Student: What chemical problem does this site pose? The target is a lipid/polyisoprenoid-binding YceI-like domain-containing protein from a Saprospiraceae bacterium.

Tutor: The site is mostly loops, with greasy and aromatic side chains set among charged groups and backbone that needs hydrogen-bond partners. A binder must cover the former without stranding the latter. The structures and outcomes here are all computed, with no experiment behind them.

Student: The target sequence is: MKTLSFLLVLNVILFSMGCDDQNDLTPQKPCDVCLFDCFEDTGEHFSNDCKKNFECTYEVRENATIVHENDAQVVNGENVVFIVNLYTPGVIEIADDETTDTVVFEIDKNATSFIAEGNDFDILNVKHRIGCFCVDVEFRQVKDGCMQGEKLTNGDWRVQGHLEIVQPYVKTLDFDATFQ

The starting design, a helical minibinder of 94 residues and our first template, is: NSLDDFIDAVFEAIKEVLKKLDLDEDQREKLIEIFKKLKPEIKKNIKKLSLDQARNMFFIQAMYDLINDFITEEQSKKIVSAVKEVYEKFKKQQ

Structure prediction before any mutation:
């Protein structure tokens, strides 16, 4: 009789933990309805789904892999590699405030779809770097966000992504694009 | 050193601007935390940075706050102006 009460208390504590975070400046989703916006966002987008004044490229390379050192290099290999480049022109009247974001990740060559969130980003080797007149030019692991993708009948990929970048800058990167 | 003092002075100036902006308290605290987290990223590379590069790291974060709709364009200009004011003071000391 006494052991039942102990287990019930532990289960209630685990199930009552919310996903709410005091950092509301980053996109947050409740765990109970853990429907990440990119999984529920069925919006129709063209391959250039960028915020105003962005220039974006979305590339997929088959028979490739990423060599993860201080510089993520795409080489021949057994995976499918995805490359995002986002150019942000200067929008503040300041010299040298333009930036480039590069995101790279990879999936198994036999996959025709994927869904990734949180810890799955380590499996996909999701990395990001910023190019700017600043200090940090190294690729860093992306730890949070969600992505989903599927291979289209023409061999291209549609990928929706929501990436939470926390170093060196705090921002989100969102895309829903056709990778070619 | 003077670059370390610059970084601290800029963060304090940004905090003072954020206190005066039309933000709710939760938004204000989160923006303060964003710029507070930026300080150690800049200081980690303090021996490699110019004054201009350190300034630019604050400008770029303000630009991302604007692009991500955390602040308005007018609010971003006030943050940028505060950074510029501190930058000009330290530039004169060179």
């Amino acid at each position: 009789m006494k052991t039942l009460s102990f287990l019930l208390v532990l289960n209630v504590i685990l199930f009552s933990m919310g996903c709410d975070d005091q950092n509301d400046l980053t996109p947050q989703k409740p765990c109970d309805v853990c429907l990440f916006d990119c999984f529920e966002d069925t919006g129709e987008h063209f391959s250039n789904d960028c915020k105003k004044n962005f220039e974006c490229t979305y590339e997929v390379r088959e028979n490739a892999t990423i060599v993860h050192e201080n510089d993520a290099q795409v080489v021949n290999g057994e995976n499918v590699v995805f490359i995002v480049n986002l150019y942000t022109p200067g929008v503040i009247e300041i010299a040298d405030d333009e930036t480039t974001d590069t995101v790279v990740f990879e999936i198994d060559k036999n996959a025709t779809s994927f869904i990734a969130e949180g810890n799955d980003f380590d499996i996909l080797n999701v990395k990001h770097r910023i190019g700017c007149f600043c200090v940090d030019v190294e690729f860093r692991q992306v730890k949070d966000g969600c992505m989903q993708g599927e291979k289209l009948t023409n061999g291209d990929w549609r990928v929706q992504g929501h990436l939470e970048i926390v170093q060196p800058y705090v921002k989100t990167l969102d895309f829903d694009a056709t990778f070619q | 050193n003077s670059l370390d003092d610059f970084i601290d002075a800029v963060f304090e100036a940004i905090k003072e601007v954020l206190k005066k902006l039309d933000l709710d308290e939760d938004q204000r605290e989160k923006l303060i935390e964003i710029f507070k987290k930026l300080k150690p990223e800049i200081k980690k590379n303090i021996k490699k940075l110019s004054l201009d590069q350190a300034r630019n790291m604050f400008f770029i974060q303000a630009m991302y706050d604007l692009i991500n709709d955390f602040i308005t364009e007018e609010q971003s200009k006030k943050i940028v102006s505060a950074v510029k004011e501190v930058y000009e003071k330290f530039k004169k000391q060179q």

What does the binder mutation Q61Y do to complex formation?

Tutor: It is predicted to leave it about the same, so the template stays. Q61, in helix 3, lies against target Y169 and hydrogen-bonds to the backbone of target V170. Tyrosine keeps only the Y169 contact, and the binder shifts. Helix 2 loses contacts, including its salt bridge to target R140, while binder R55 and N56 bond to the backbone of target A95, which may compensate.

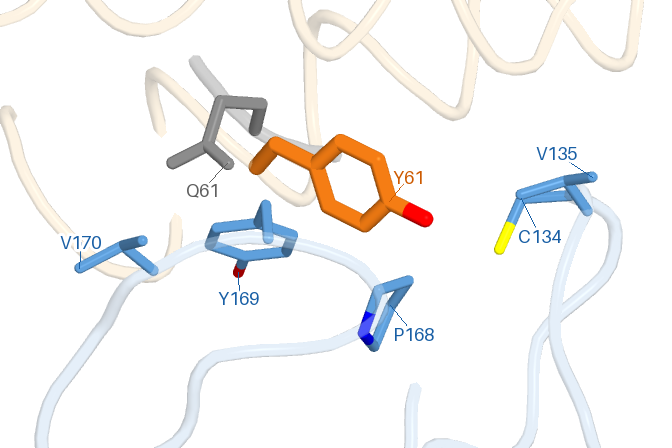
Q61Y near target Y169 and V170, with the old side chain gray, the new one orange and target residues blue. Each close-up shows one of several predicted models, with close polar atoms joined by dashes; some don't hold up in repeat predictions, and the text doesn't count them.

Student: Is the D52F variant a poorer binder than the template?

Tutor: Yes, it is predicted to be far poorer. D52, in helix 3, only grazes target F133. Pairing two aromatic rings might seem attractive, but the variant finds no reliable placement on the target, and so light a contact does not explain why.

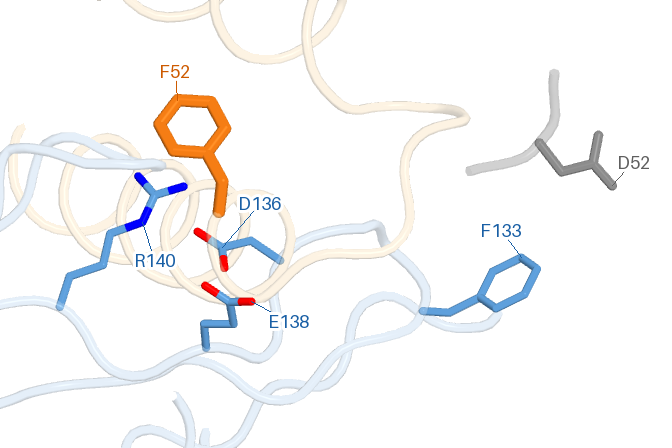
D52F laid onto the earlier design's pose, near target F133, D136, E138 and R140.

Student: Is I67L a gain, a loss or neutral for binding?

Tutor: A predicted gain, and it becomes the template. I67, in helix 3, brushes target K51, F54 and T88, whereas leucine brushes only T88. The contacts do not account for the benefit, though leucine generally suits a helix better than isoleucine does.

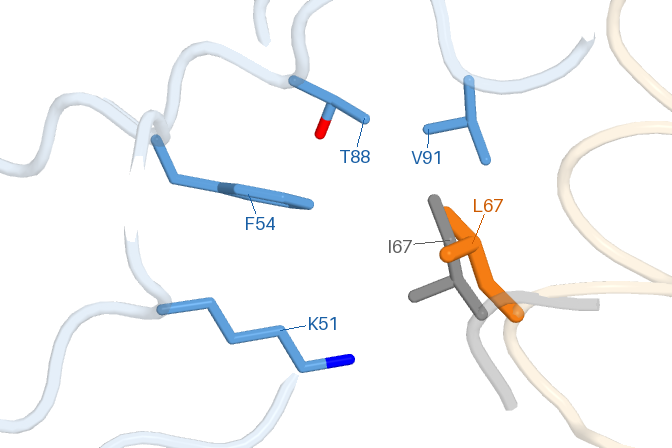
I67L with target K51, F54, T88 and V91.

Student: Predict the effect of I60M on complex formation.

Tutor: The complex is predicted to be disfavoured. I60, in helix 3, nestles among target D97, T99, C132 and Y169. Methionine gives up C132, and binder Y64 stops resting on target T99, although binder N68 gains a bond to the target's V170 backbone. The branched side chain probably fills this space better than a long, flexible one.

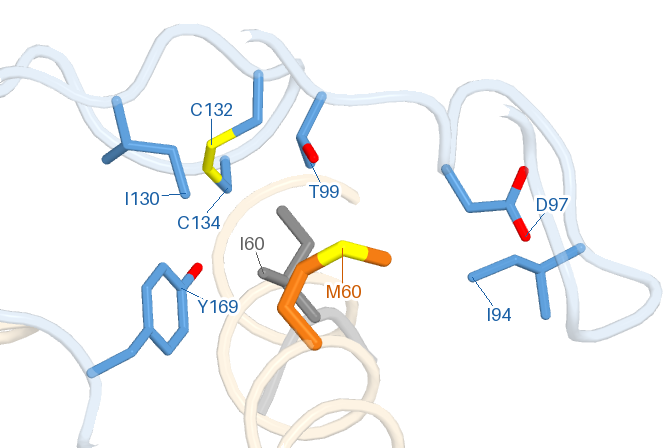
I60M among target D97, T99, C132 and Y169.

Student: Does Y64L make a poorer binder?

Tutor: Yes, a much poorer one in the prediction. Y64, in helix 3, hydrogen-bonds to target T99 and K171 and sits against both, along with I130 and Y169. With leucine, no dependable complex emerges. Losing both the broad ring and its hydroxyl is the likely cause, but this mutation cannot separate the two.

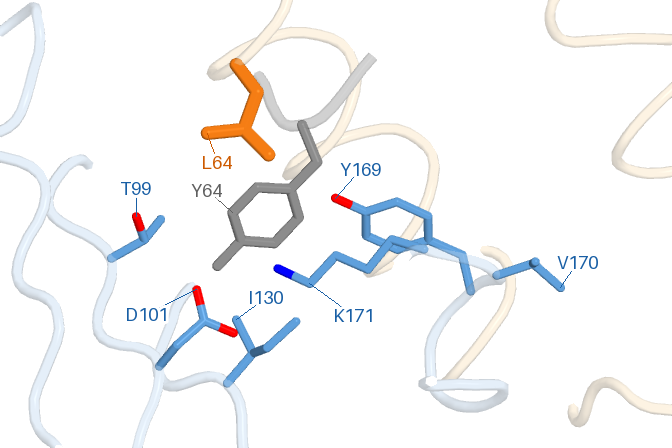
Y64L with target T99, I130, Y169 and K171.

Student: How would you label L49V: gain, loss or neutral?

Tutor: A computed gain, so the template now carries L49V/I67L. This residue is in the loop between helices 2 and 3, and leucine and valine both touch target V135. Binder E41 loses some packing against target Q167. Nothing there explains the improvement, though the smaller side chain may sit more easily in the loop.

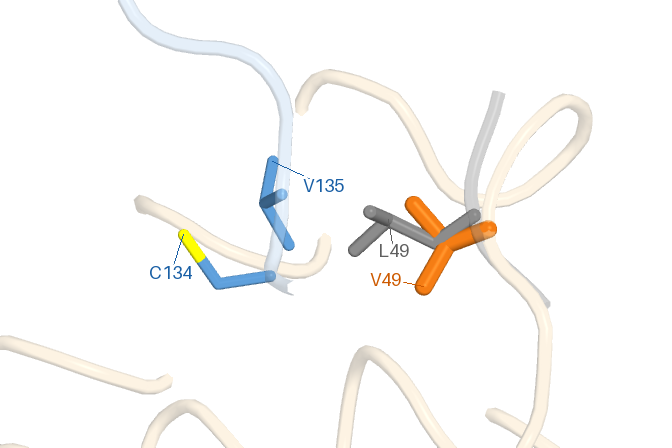
L49V beside target C134 and V135.

Student: What happens to complex formation with F59K?

Tutor: It is predicted to be strongly disfavoured. F59, in helix 3, covers target I94, while the lysine variant has no convincing bound position. The target's D96 and D97 are nearby, but a positive charge is presumably a poor substitute for a ring shielding a greasy side chain.

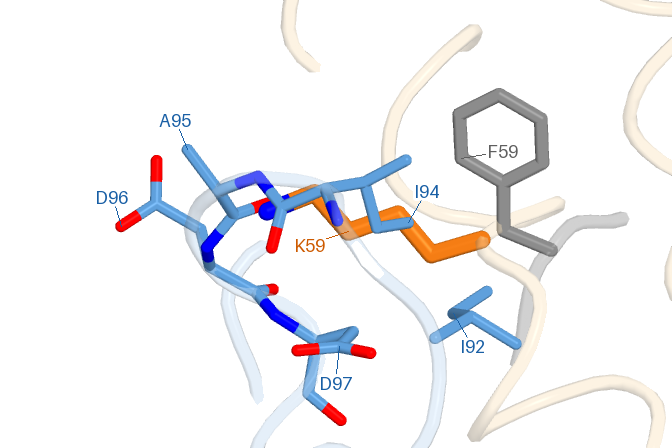
F59K laid onto the earlier design's pose, near target I92, I94, D96 and D97.

Student: Is the N45Y variant poorer than the template?

Tutor: Yes, it is expected to bind less well. N45, in helix 2, skims target V135 and D136. Tyrosine settles against target V135 and V137, and binder E41 regains its packing with target Q167. The design has more contact yet fares worse, for no evident reason.

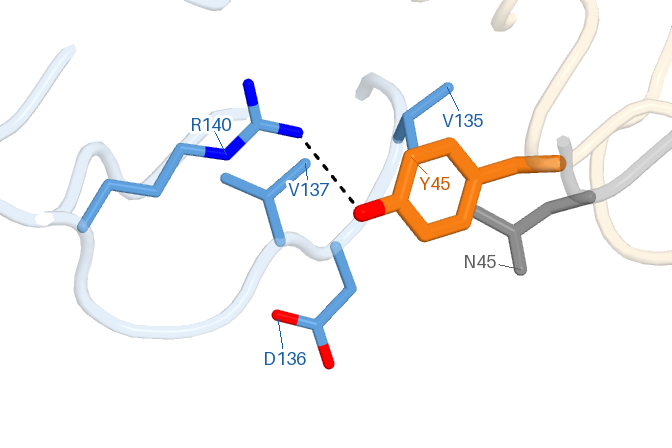
N45Y near target V135, D136, V137 and R140.

Student: Gain, loss or neutral for E41K?

Tutor: A large predicted loss. E41, in helix 2, forms a salt bridge with target R140, hydrogen-bonds to Q167 and touches P168. Lysine instead bonds to the backbone of target V166 and P168. Binder K44 no longer sits close to the like-charged R140, but that relief and the new bonds apparently cannot make up for trading an attractive charge for a repulsive one.

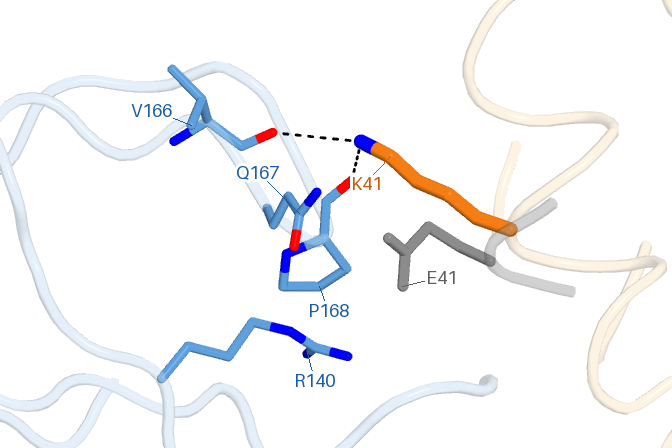
E41K with target R140, V166, Q167 and P168.

Student: How does N68D affect complex formation?

Tutor: The complex is predicted to be favoured, and the template becomes L49V/I67L/N68D. N68, in helix 3, bonds to the backbone of target V170. Aspartate instead lies against target K171 and hydrogen-bonds to both the backbone and side chain of T172. A carboxylate is a good acceptor, and the neighbouring lysine probably welcomes its charge. Binder M63 and L67 also pick up target I92 and V91, respectively.

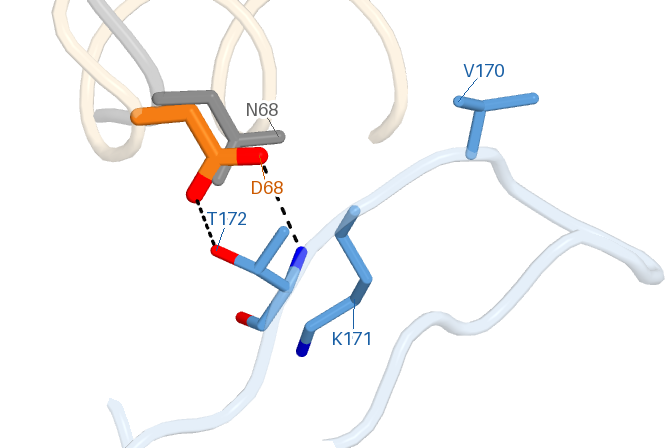
N68D with target V170, K171 and T172.

Student: On this template, does N45Y give a poorer binder?

Tutor: No, it is predicted to be equivalent, and it is not kept. Asparagine just reaches target V135, whereas tyrosine rests on it and hydrogen-bonds to target E138. Binder E41 regains packing with target Q167, but the new contacts of binder M63 and L67 disappear. These changes may cancel. Tyrosine helps on neither template, though its cost depends on the background.

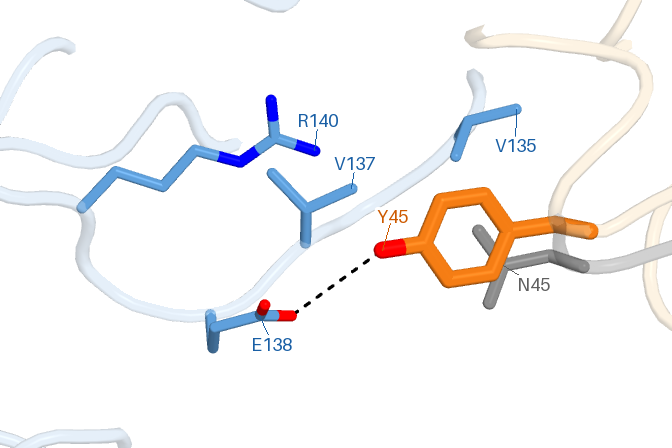
N45Y near target V135, V137, E138 and R140.

Student: Which label fits Q53G?

Tutor: Loss, and a large one by prediction. Q53, in helix 3, lies along target F133 and C134 and hydrogen-bonds to the C134 backbone. With glycine, the binder cannot be placed with any certainty. Removing the side chain forfeits its packing and bonding, and glycine may also loosen the helix.

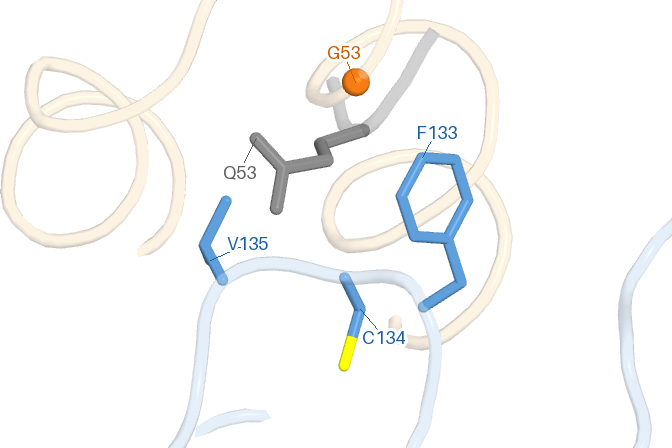
Q53G laid onto the earlier design's pose, beside target F133, C134 and V135.

Student: Predict the outcome of Q61M for the complex.

Tutor: Formation is predicted to be strongly disfavoured. Like tyrosine earlier, methionine keeps target Y169 but loses the bond to the V170 backbone, and the binder moves. Binder E41 parts from target R140 and Q167, while new contacts appear at target T88, I94 and P168. Glutamine's bond seems to fix the orientation. The cost of losing it varies, perhaps with the replacement contacts or the template.

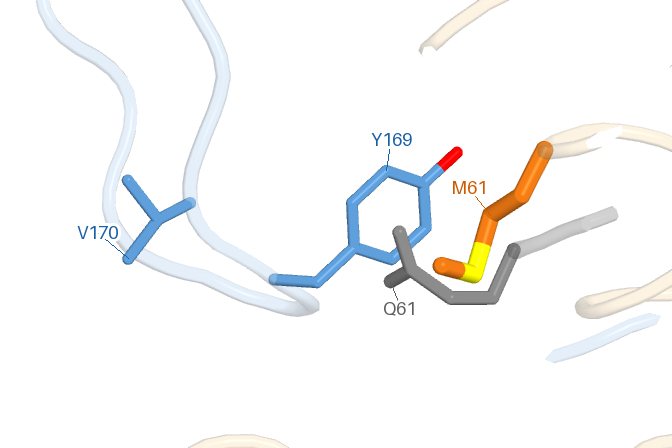
Q61M with target Y169 and V170.

Student: Is the D52N variant a poorer binder?

Tutor: Yes, far poorer as modelled. In this template D52 rests against target F133, and with asparagine no trustworthy arrangement is found. Asparagine is about the same size and, like phenylalanine, uncharged, which suggests that the negative charge matters. The contacts reveal no charged partner to explain it.

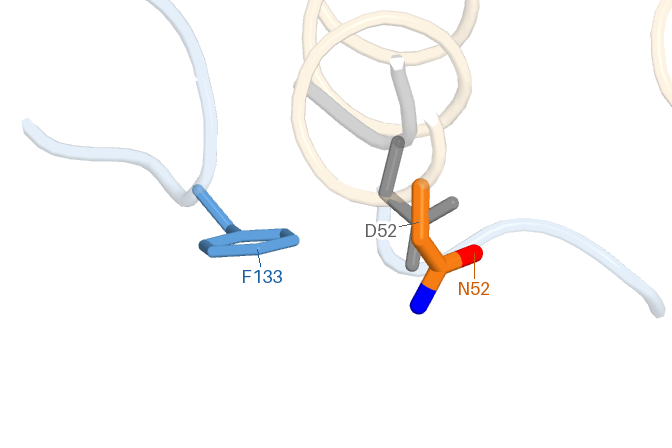
D52N laid onto the earlier design's pose, beside target F133.

Student: Is D68P a gain, a loss or neutral?

Tutor: A large computed loss. Aspartate's hold on target K171 and T172 disappears, and proline makes no lasting contact. The binder shifts toward target I94, A95 and D96, while helix 2 lets go of target R140, Y169 and V170. Proline cannot reproduce those hydrogen bonds and probably distorts helix 3 as well.

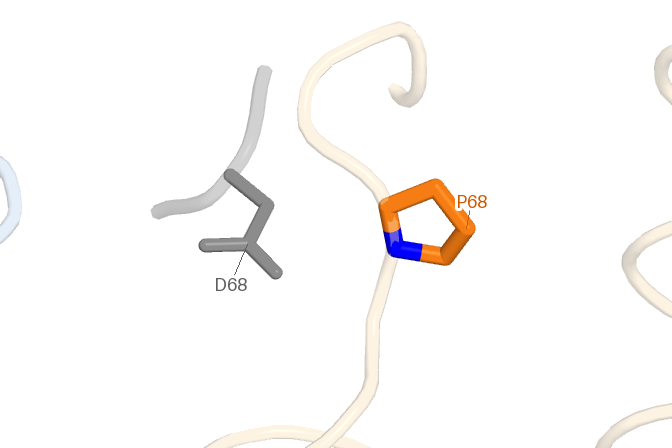
D68P with the old binder laid onto the new pose, and no target residue close enough to be drawn.

Student: What does A62R do to complex formation?

Tutor: It is predicted to be heavily disfavoured. A62, in helix 3, only just meets target I92, and the arginine variant has no well-defined binding position. A long, charged side chain may not fit so near the target's greasy loop, though that remains an inference.

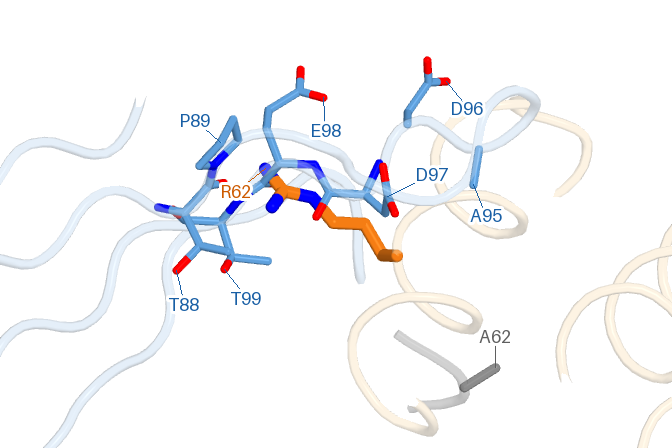
A62R laid onto the earlier design's pose, near target T88, P89, A95 and D97.

Student: Does K84Q bind more poorly than the template?

Tutor: No, about equally in the prediction, so the template stands. K84, in helix 4, grazes target I94, and glutamine sits more firmly against it. Binder N56 gains a bond to the target's D96 backbone, while binder M63 and L67 lose target I92 and V91. The lysine's charge appears dispensable.

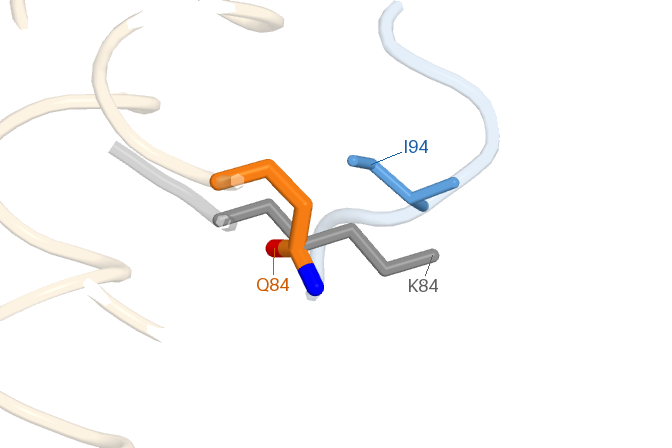
K84Q beside target I94.

Student: How would you label Q53I?

Tutor: A large predicted loss. Glutamine's contacts with target F133 and C134 give way to a complex too uncertain to describe. Isoleucine offers greasy bulk but, like glycine, has no side-chain group to bond to the C134 backbone. Both are also poorer helix formers than glutamine, so either effect could contribute.

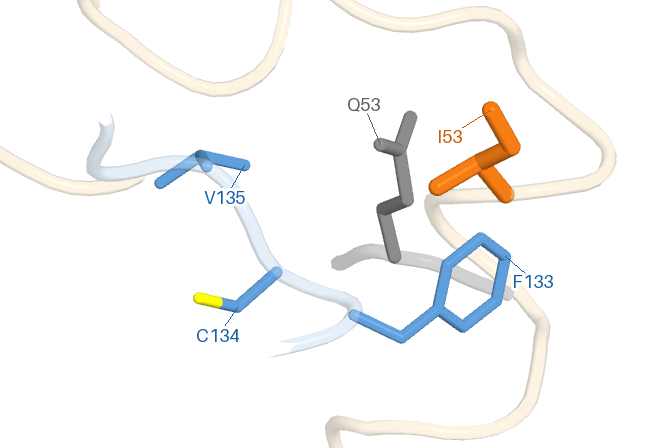
Q53I laid onto the earlier design's pose, beside target F133, C134 and V135.

Student: Which design is best overall?

Tutor: L49V/I67L/N68D, which is predicted to bind far better than the starting design and has a confidently modelled interface. Its sequence is: NSLDDFIDAVFEAIKEVLKKLDLDEDQREKLIEIFKKLKPEIKKNIKKVSLDQARNMFFIQAMYDLLDDFITEEQSKKIVSAVKEVYEKFKKQQ

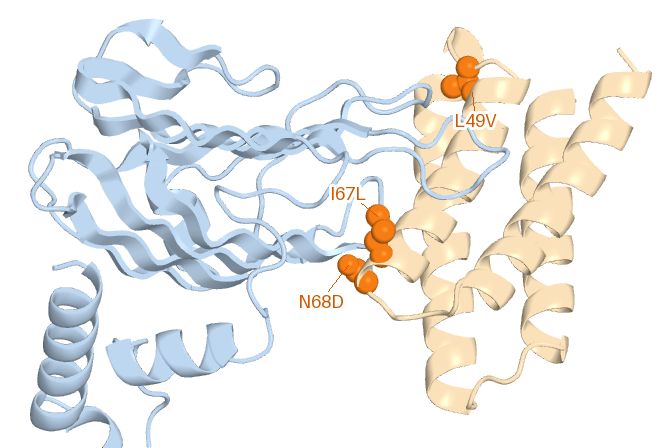
The whole final complex, with the target pale blue, the binder pale orange and the side chains that differ from the start as orange spheres.

Student: So what does this target want from a binder?

Tutor: The predictions favour a hydrophobic face on helix 3, held by precise polar contacts. On that face, they favour aromatic F59 by the target's I94–A95 loop, branched I60 against target C132 and Y169, and Y64 packing there too while bonding to target T99. Binder M57 and M63 extend the face, flanked by I34, L38 and V80, though none of these is varied here. Valine at binder position 49 and leucine at 67 are preferred, for less clear reasons.

Among the binder's polar residues, they favour Q53 and Q61 bonding to the target's backbone, acidic E41 opposite target R140, and D68 at target K171 and T172. D52 is worth keeping too.

They argue against positive charge at binder positions 41, 59 and 62, glycine or proline in place of helix 3's bonding residues, and greasy replacements for its polar anchors. Extra contact at positions 45 and 84 brings no predicted benefit.